# Nanobody substitutions against a CarD family transcriptional regulator

An arginine on one of the target's strands marks this site, offering its backbone for hydrogen bonding between a leucine and a valine. The target is a CarD family transcriptional regulator, possibly a single domain of it, and the binder is a nanobody. All structures and effects here come from computation, with no experiment to confirm them.

Target: MSKAKKPDFRPNEFVVYPAHGVGQIVRIEKQEIAGLELELFVISFEKDKMTLRVPTDKAVVVGMRPLSSPDVVSKAMATLKGKARVKKAMWSRRAQEYEQKINSGDLIAIAEVVRDLHRADDQREQSYSERQLYEQALERLTREIGAISGEDEASAQAQIDSVLTSRKPAAA

Starting nanobody: EVQLVESGGGQVETGGSLRLSCQASGSTLSVFLWAWFRQRPGKEREFVATIDANKGKITYGSSVKGRFTISRDNAKSTVYLQMNSLKPEDTAVYYCYALDAEDESWGQGTQVTVSS

Structure prediction before any mutation:
Amino acid sequence: MSKAKKPDFRPNEFVVYPAHGVGQIVRIEKQEIAGLELELFVISFEKDKMTLRVPTDKAVVVGMRPLSSPDVVSKAMATLKGKARVKKAMWSRRAQEYEQKINSGDLIAIAEVVRDLHRADDQREQSYSERQLYEQALERLTREIGAISGEDEASAQAQIDSVLTSRKPAAA
Amino acid sequence: EVQLVESGGGQVETGGSLRLSCQASGSTLSVFLWAWFRQRPGKEREFVATIDANKGKITYGSSVKGRFTISRDNAKSTVYLQMNSLKPEDTAVYYCYALDAEDESWGQGTQVTVSS
């Protein structure tokens, strides 16, 4: 899809909310809040045990989007196959960039974090903070791939792991 | 999460004016709307004014329309309530309010007392 399309979010649809990842619209409510009658998407994030209420006219502005197209998924998987690209900047700056990518809601950006932070089992240890960012990025990628395919997270995880373990290690 | 701290309350004579301020901190960019509520003695908390964070649409309660003005200074993360032509019926604790996707946030309140 080369042209932007107006999103038409519906009950029971899975969506991506940038800071929280994949959620499901469980219903649309009308409420009076602070003197305004608002129409709200009620979005459940079951794994996080969290619910958001987002005004229907604010969904796009806050960055909410449908699940990625097959084309975007293919690009994300191709990104995972690529060579890790670890910048020489200080960890604190790199971590900030990784967090921005993870919370962007951009599947390609999230795949880049997974690619760049992945360590094979026989490689050097990751620091606690590095592992936390890797696991966050991996969880975001895994949950979206699983939601798109309709498979459980374990199956999506295995697919991603297969891609990561089949690539050549990054140069030291 | 948003933290809200009100100030500017006090005692004023009928016909007078006060300006309330609400200093916001935390995740203020995620807020959908800002509002003021009040709780008069023996009454339930009631709506006073709201301002939409995105488009700036403003709504007032009927009892304060024409006398109160809500405004926002984005640079200072502050929401104001200018209260003119005050009446004894405006005596209340005034609360700042913010709504985002996760929750609603309330300030601790500031007392406004309008004497005869």

Numbering runs sequentially along each chain and follows no antibody scheme. Each design is built on and compared with the baseline, the best sequence so far.

## F32→H/E102→F

In the nanobody's CDR1, F32 rests against target V54, P55, K58 and V62. In CDR3, E102 hydrogen-bonds to target H20 and touches L52. The design is predicted to bind worse. Its placement is too uncertain to assign contacts, though histidine is probably a poorer match for that largely nonpolar patch.

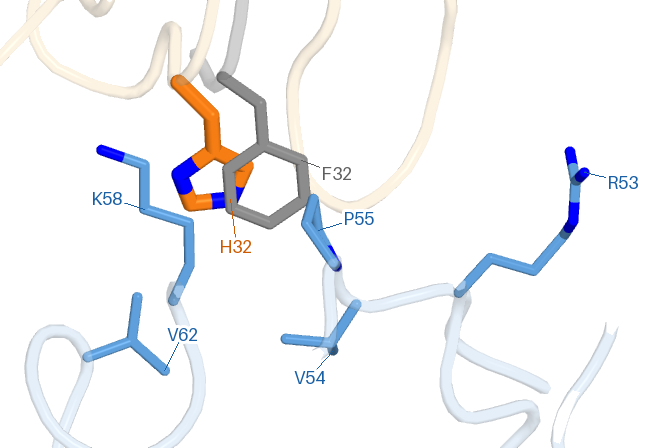
F32→H near target V54, P55, K58 and V62, with the old side chain gray, the new one orange and target residues blue. Each close-up shows one of several predicted models, with close polar atoms joined by dashes; the description keeps to bonds found in a majority of the models.

## F32→N/D100→V

Here F32 gives way to a small amide, and CDR3's D100, which only grazes target R53, becomes valine. The modelled interaction gets weaker. No reliable pose emerges; lost nonpolar coverage at position 32 is a plausible cause, but valine may contribute.

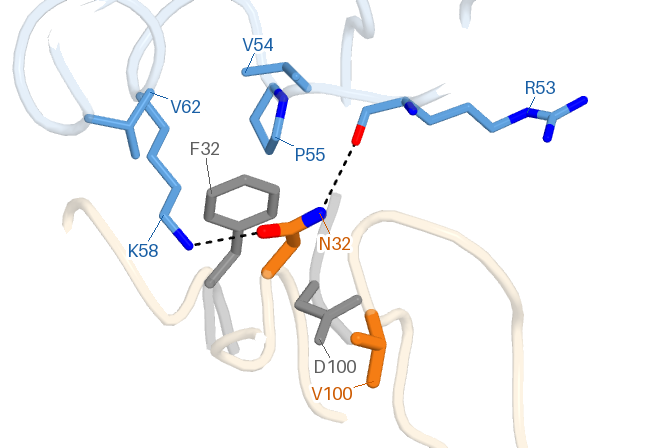
F32→N/D100→V with target R53, V54, P55, K58 and V62.

## A35→L/L99→A

Binder A35, in CDR1, has no lasting target contact, while L99 in CDR3 leans on target I33. The pair is predicted to diminish binding, and the complex cannot be modelled with confidence. Alanine may be too short to reach the target, or leucine may crowd the nanobody's own fold.

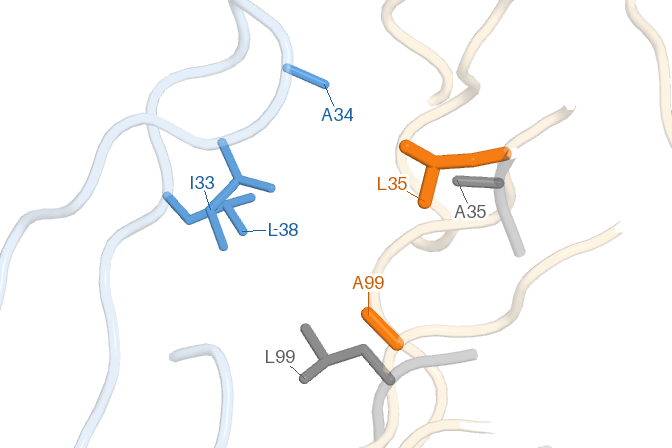
A35→L/L99→A with target I33, A34 and L38.

## N54→V/K55→Y

Both substitutions fall in CDR2, where N54 touches target K58 and K55 makes no consistent contact. This design is expected to be a much stronger binder and becomes the baseline.

Binder V54 meets target K58 and V61, and Y55 hydrogen-bonds to the backbone of target D57. Valine likely suits the nonpolar stem of K58, and removing a positive charge near that lysine may also help. The gain belongs to the pair, and comes despite binder D52 now lying near the similarly charged target D57.

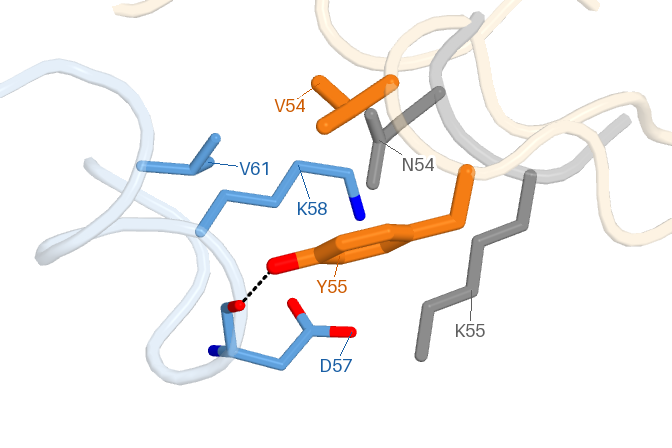
N54→V/K55→Y with target D57, K58 and V61.

## S30→D/L99→F

In this baseline, CDR1's S30 has no stable partner and L99 merely brushes target L38. The substitutions are predicted to boost binding, so both carry forward.

D30 lies against target Y17 and hydrogen-bonds to it, while F99 spans target I33, L38, L40, R53 and P55. The broad ring appears to fill a mostly hydrophobic surface that leucine hardly reaches. The close approach of binder D52 to target D57 also disappears.

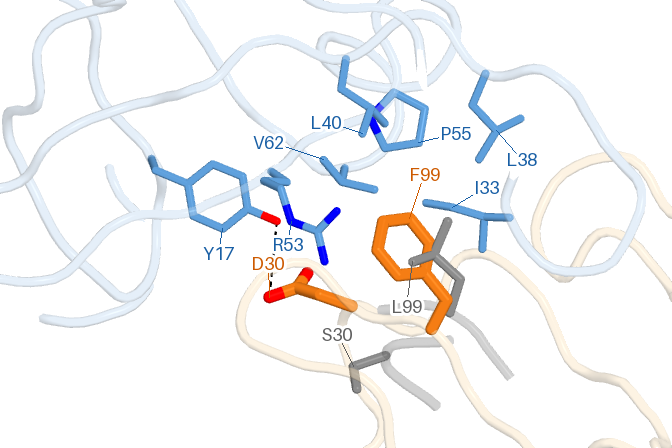
S30→D/L99→F with target Y17, I33, L38, L40, R53 and P55.

## F32→E/F99→L

Binder F32 covers target V54, P55 and K58, and F99 covers the neighbouring surface around I33 and L38. With both rings replaced, the design is predicted to bind far worse and has no trustworthy pose. Putting a charge on one hydrophobic patch while partly uncovering another is the likely cost.

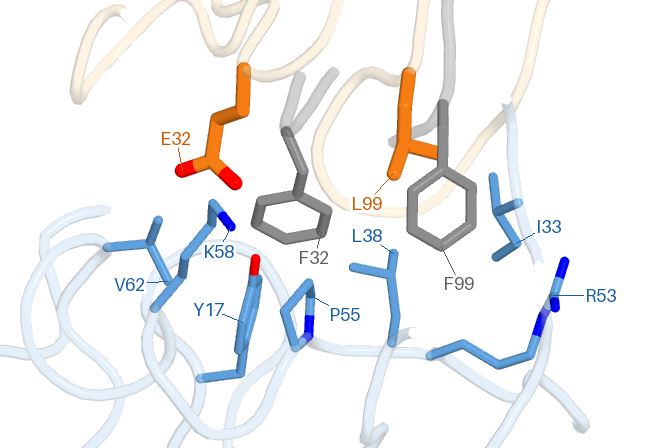
F32→E/F99→L laid onto the baseline's pose, with target I33, L38, P55 and K58.

## Y97→M/F99→Y

CDR3's Y97 sits on target I33 and A34, near the patch under F99. The modelled interaction weakens.

M97 retains only A34. Y99 keeps I33 and P55 and hydrogen-bonds to the R53 backbone, but loses L38 and L40. Binder D30 also leaves target Y17, and F32 leaves target V54. Satisfying the new hydroxyl may pull the ring off the leucines.

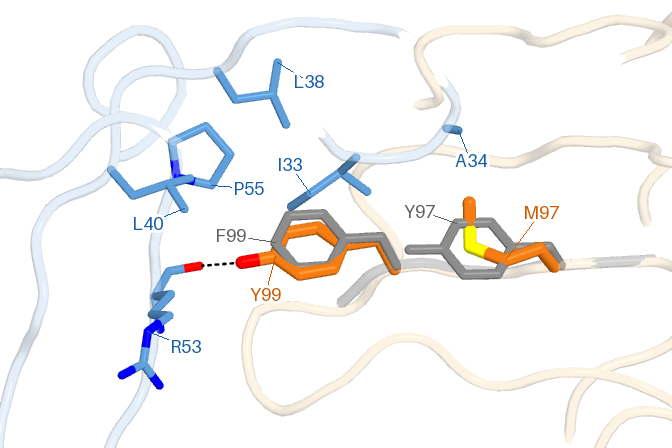
Y97→M/F99→Y with target I33, A34, L38, L40, R53 and P55.

## D30→Y/Y97→W

Larger side chains replace D30, the partner of target Y17, and Y97, which lies over target I33 and A34. The result is expected to be a weaker binder.

Y30 touches target V62 instead, while W97 keeps both contacts. Binder D103 gains a salt bridge to target R53, but framework F47 loses target A34 and G35, and binder T50 loses its hydrogen bond to the A34 backbone. The extra bulk may shift the nanobody against that loop.

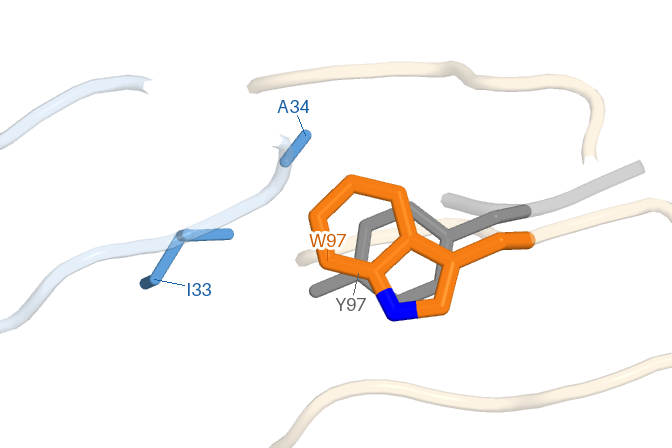
Y97→W with target I33 and A34.

## T50→P/Y97→F

These substitutions remove hydroxyls from CDR2's T50, hydrogen-bonded to the backbone of target A34, and from Y97, which contacts target I33 and A34. Predicted binding is about the same, and the baseline stays.

P50 nestles against target A34 and L36, and F97 keeps I33, which binder L33 now also touches. Nonpolar packing may make up for the missing hydrogen bond.

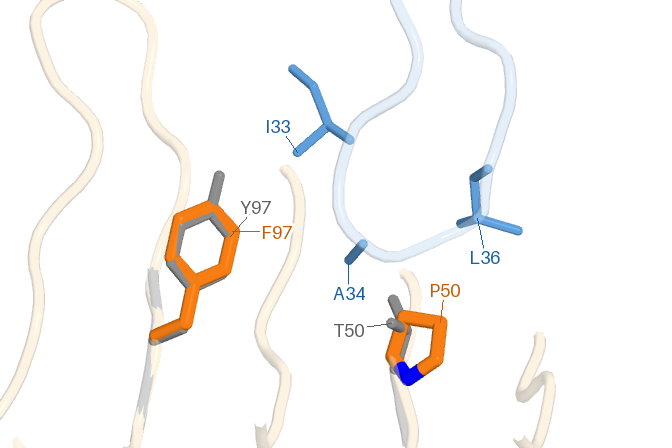
T50→P/Y97→F with target I33, A34 and L36.

## D100→Y/A101→W

Binder D100 skims target R53. Next to it in CDR3, A101 touches target L52 and forms a backbone-to-backbone hydrogen bond with R53. Two aromatics here are predicted to diminish binding sharply, leaving no dependable pose. Backbone pairing needs a close approach, which large rings could obstruct.

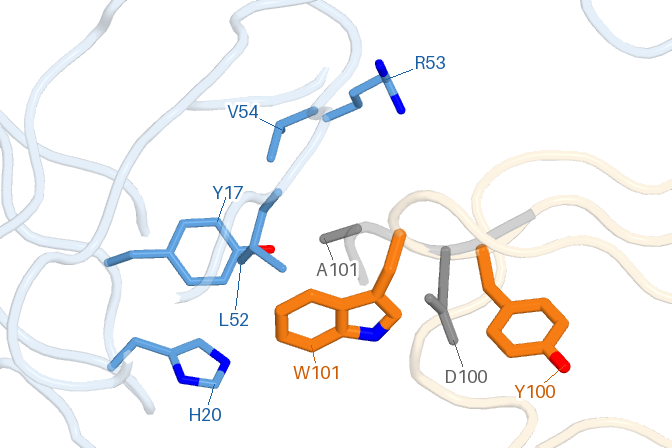
D100→Y/A101→W with target Y17, H20, L52, R53 and V54.

## A101→W/E102→Y

Tryptophan again replaces the strand-pairing A101, now with tyrosine for E102, which in this comparison touches target M50 and L52. The modelled interaction gets much weaker, and the pose is again unresolved. Tryptophan is the common suspect, although it is never tested alone.

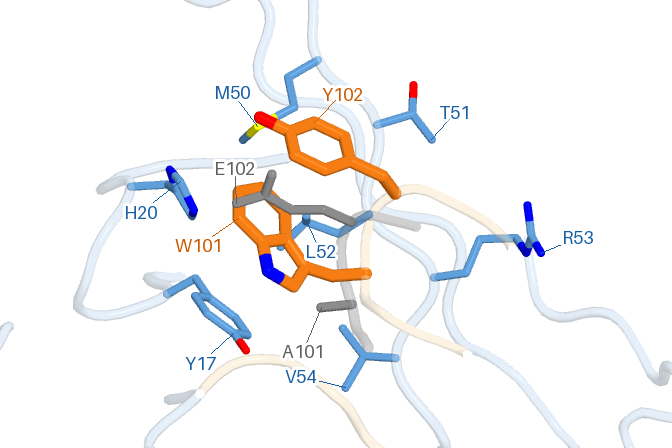
A101→W/E102→Y with target H20, M50, L52 and R53.

## F32→M/T50→F

A flexible chain replaces F32 over target V54, P55 and K58, and a ring replaces binder T50 at the backbone of target A34. The design is expected to be a far weaker binder.

M32 reaches only target P55 and V62, and F50 touches L36 without the hydrogen bond. Packing is also lost between binder D30, L33 and F47 and target Y17, L36 and G35, respectively. Since proline at binder position 50 appears tolerated, ring bulk or the loss of F32 seems a likelier cause than the missing bond.

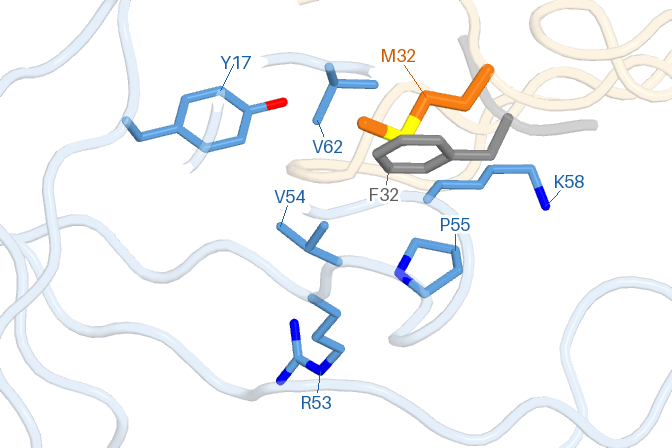
F32→M with target V54, P55, K58 and V62.

## D30→S/F99→Y

Binder D30, bonded to target Y17, reverts to serine, and F99 gains a hydroxyl over the patch containing target L38 and L40. Together they are predicted to bind worse.

S30 finds no regular partner. Y99 touches target I33 and again bonds to the R53 backbone without reaching either leucine. That repeated pattern suggests the hydrogen bond is a poor trade for hydrophobic coverage, though the loss of Y17 may matter too.

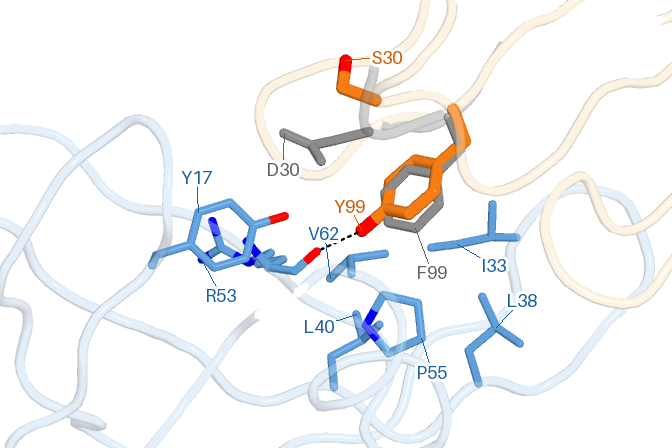
D30→S/F99→Y with target Y17, I33, L38, L40 and R53.

## D30→L/A101→V

Branched nonpolar residues replace D30 at target Y17 and A101 at target L52 and R53. The predicted effect is to diminish binding greatly.

L30 trades Y17 for target V62. V101 preserves alanine's contacts, backbone bond included, yet binder E102 slips off target L52, F47 loses target G35, and T50 loses its bond to target A34. Even modest bulk at 101 may disturb the fit, but its effect cannot be separated from that of L30.

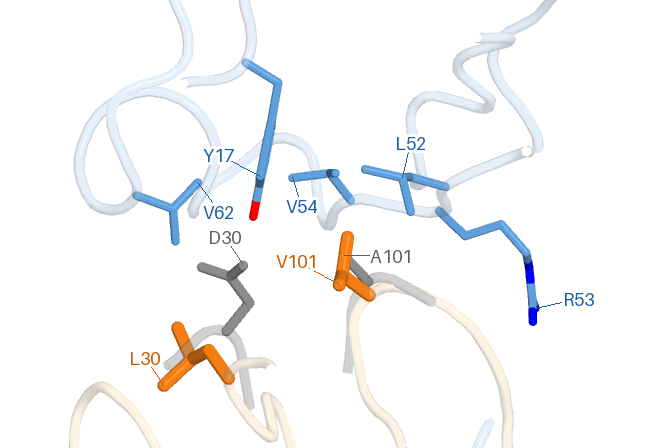
D30→L/A101→V with target Y17, L52, R53, V54 and V62.

## Y55→F/T59→S

In CDR2, Y55 bonds to the backbone of target D57 and rests on K58, while T59 touches target L36. The modelled interaction is essentially unchanged, and neither substitution is kept.

F55 lies against D57 and K58, and S59 only brushes target G35 and L36. The ring at binder position 55 seems to matter more than its hydroxyl.

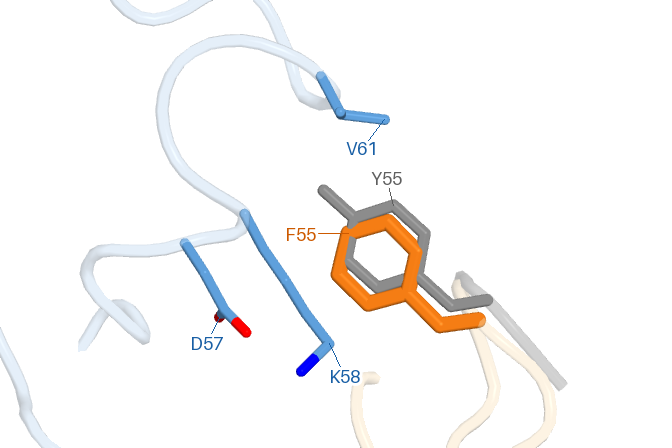
Y55→F with target D57, K58 and V61.

## T28→L/D100→S

CDR1's T28 has no persistent target contact, and D100 sits at the fringe of target R53. This design is predicted to bind better and becomes the baseline.

L28 still has no steady contact, and S100 remains marginal to R53. Binder L33 gains packing on target I33, but that also occurs in designs that bring no improvement, so the contacts do not explain the result.

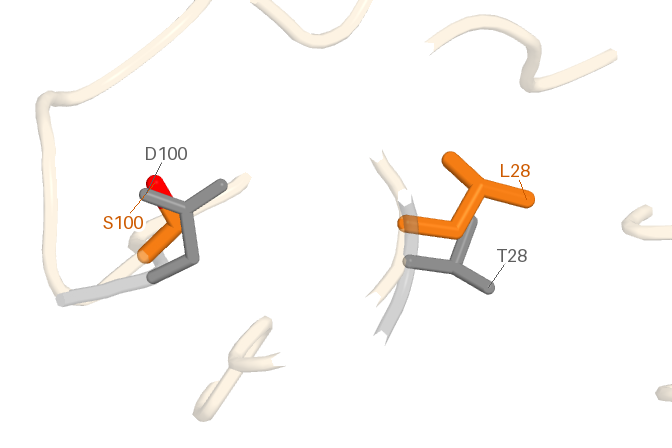
T28→L/D100→S, with no target residue close enough to be drawn.

## D30→K/E102→L

Two binder carboxylates are replaced: D30, bonded to target Y17, and E102, which bonds to target H20 and touches L52. A weaker binder is expected.

K30 lies against target V62 and L102 against M50 and L52, with neither hydrogen bond retained. Binder F47, T50 and T59 also lose interactions with target G35, A34 and L36, respectively. Nonpolar contact apparently fails to replace the two polar anchors.

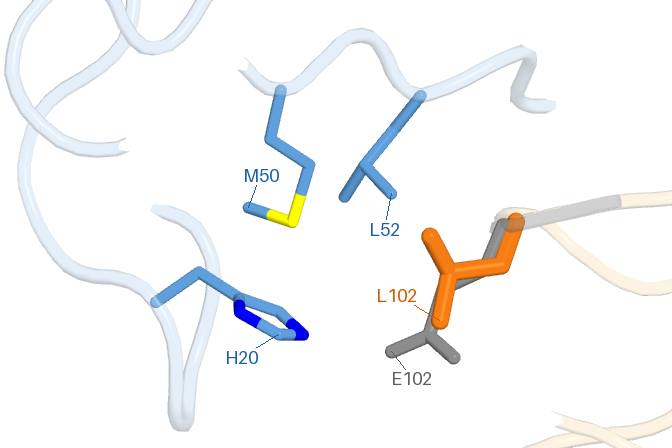
E102→L with target H20, M50 and L52.

## A101→L/E102→H

Binder A101 pairs with the backbone of target R53 and E102 bonds to target H20; both touch L52. The modelled interaction gets weaker.

Both new residues keep L52, but both hydrogen bonds disappear. L101 reaches target Y17 while binder D30 loses it, suggesting that leucine intrudes on the aspartate's place.

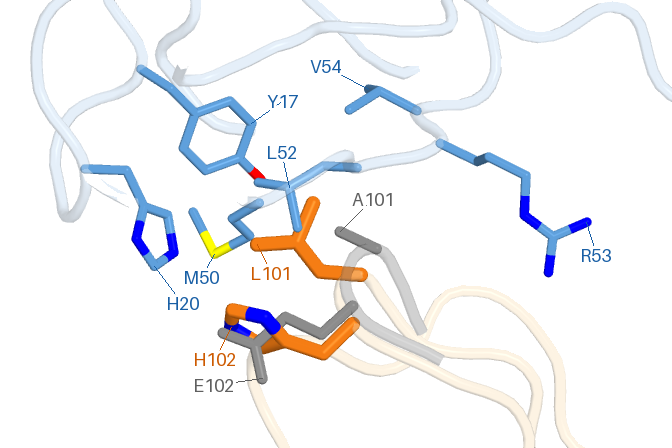
A101→L/E102→H with target Y17, H20, L52 and R53.

## What this target wants from a binder

The best design carries T28→L/S30→D/N54→V/K55→Y/L99→F/D100→S. It has a confidently modelled interface and is predicted to bind far better than the starting nanobody.

Final nanobody: EVQLVESGGGQVETGGSLRLSCQASGSLLDVFLWAWFRQRPGKEREFVATIDAVYGKITYGSSVKGRFTISRDNAKSTVYLQMNSLKPEDTAVYYCYAFSAEDESWGQGTQVTVSS

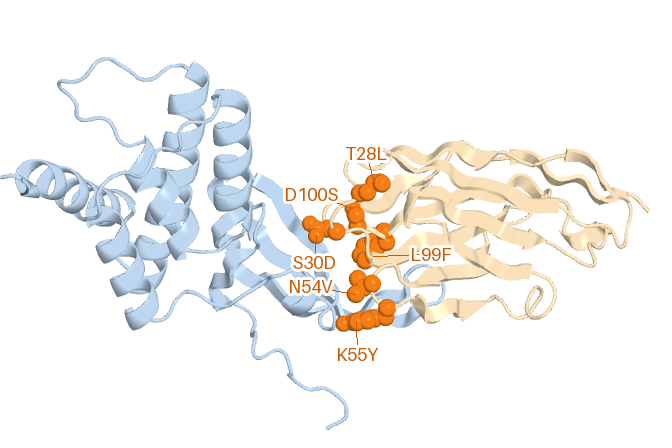
The whole final complex, with the target pale blue, the binder pale orange and side chains that differ from the start as orange spheres.

Because substitutions come in pairs, single-position preferences are inferences. The predictions favor two phenylalanines: binder F32 over target V54, P55 and K58, and F99 over target I33, L38, L40, R53 and P55. They also favor small A101 pairing with the R53 backbone, and carboxylates at binder positions 30 and 102 for target Y17 and H20.

Around target K58, the favored arrangement is a salt bridge from binder D52, a valine at binder position 54 and an aromatic ring at 55. The target stretch from I33 to L36 takes mostly nonpolar packing from binder L33, F37, F47 and Y97, supported by T50 and T59. Hydroxyls at binder positions 50, 55 and 97 appear dispensable, and L28 and S100 are favored together for unclear reasons.

The predictions argue against replacing F32, shrinking or hydroxylating F99, enlarging A101, giving up either carboxylate anchor, or placing a bulky ring at binder position 50.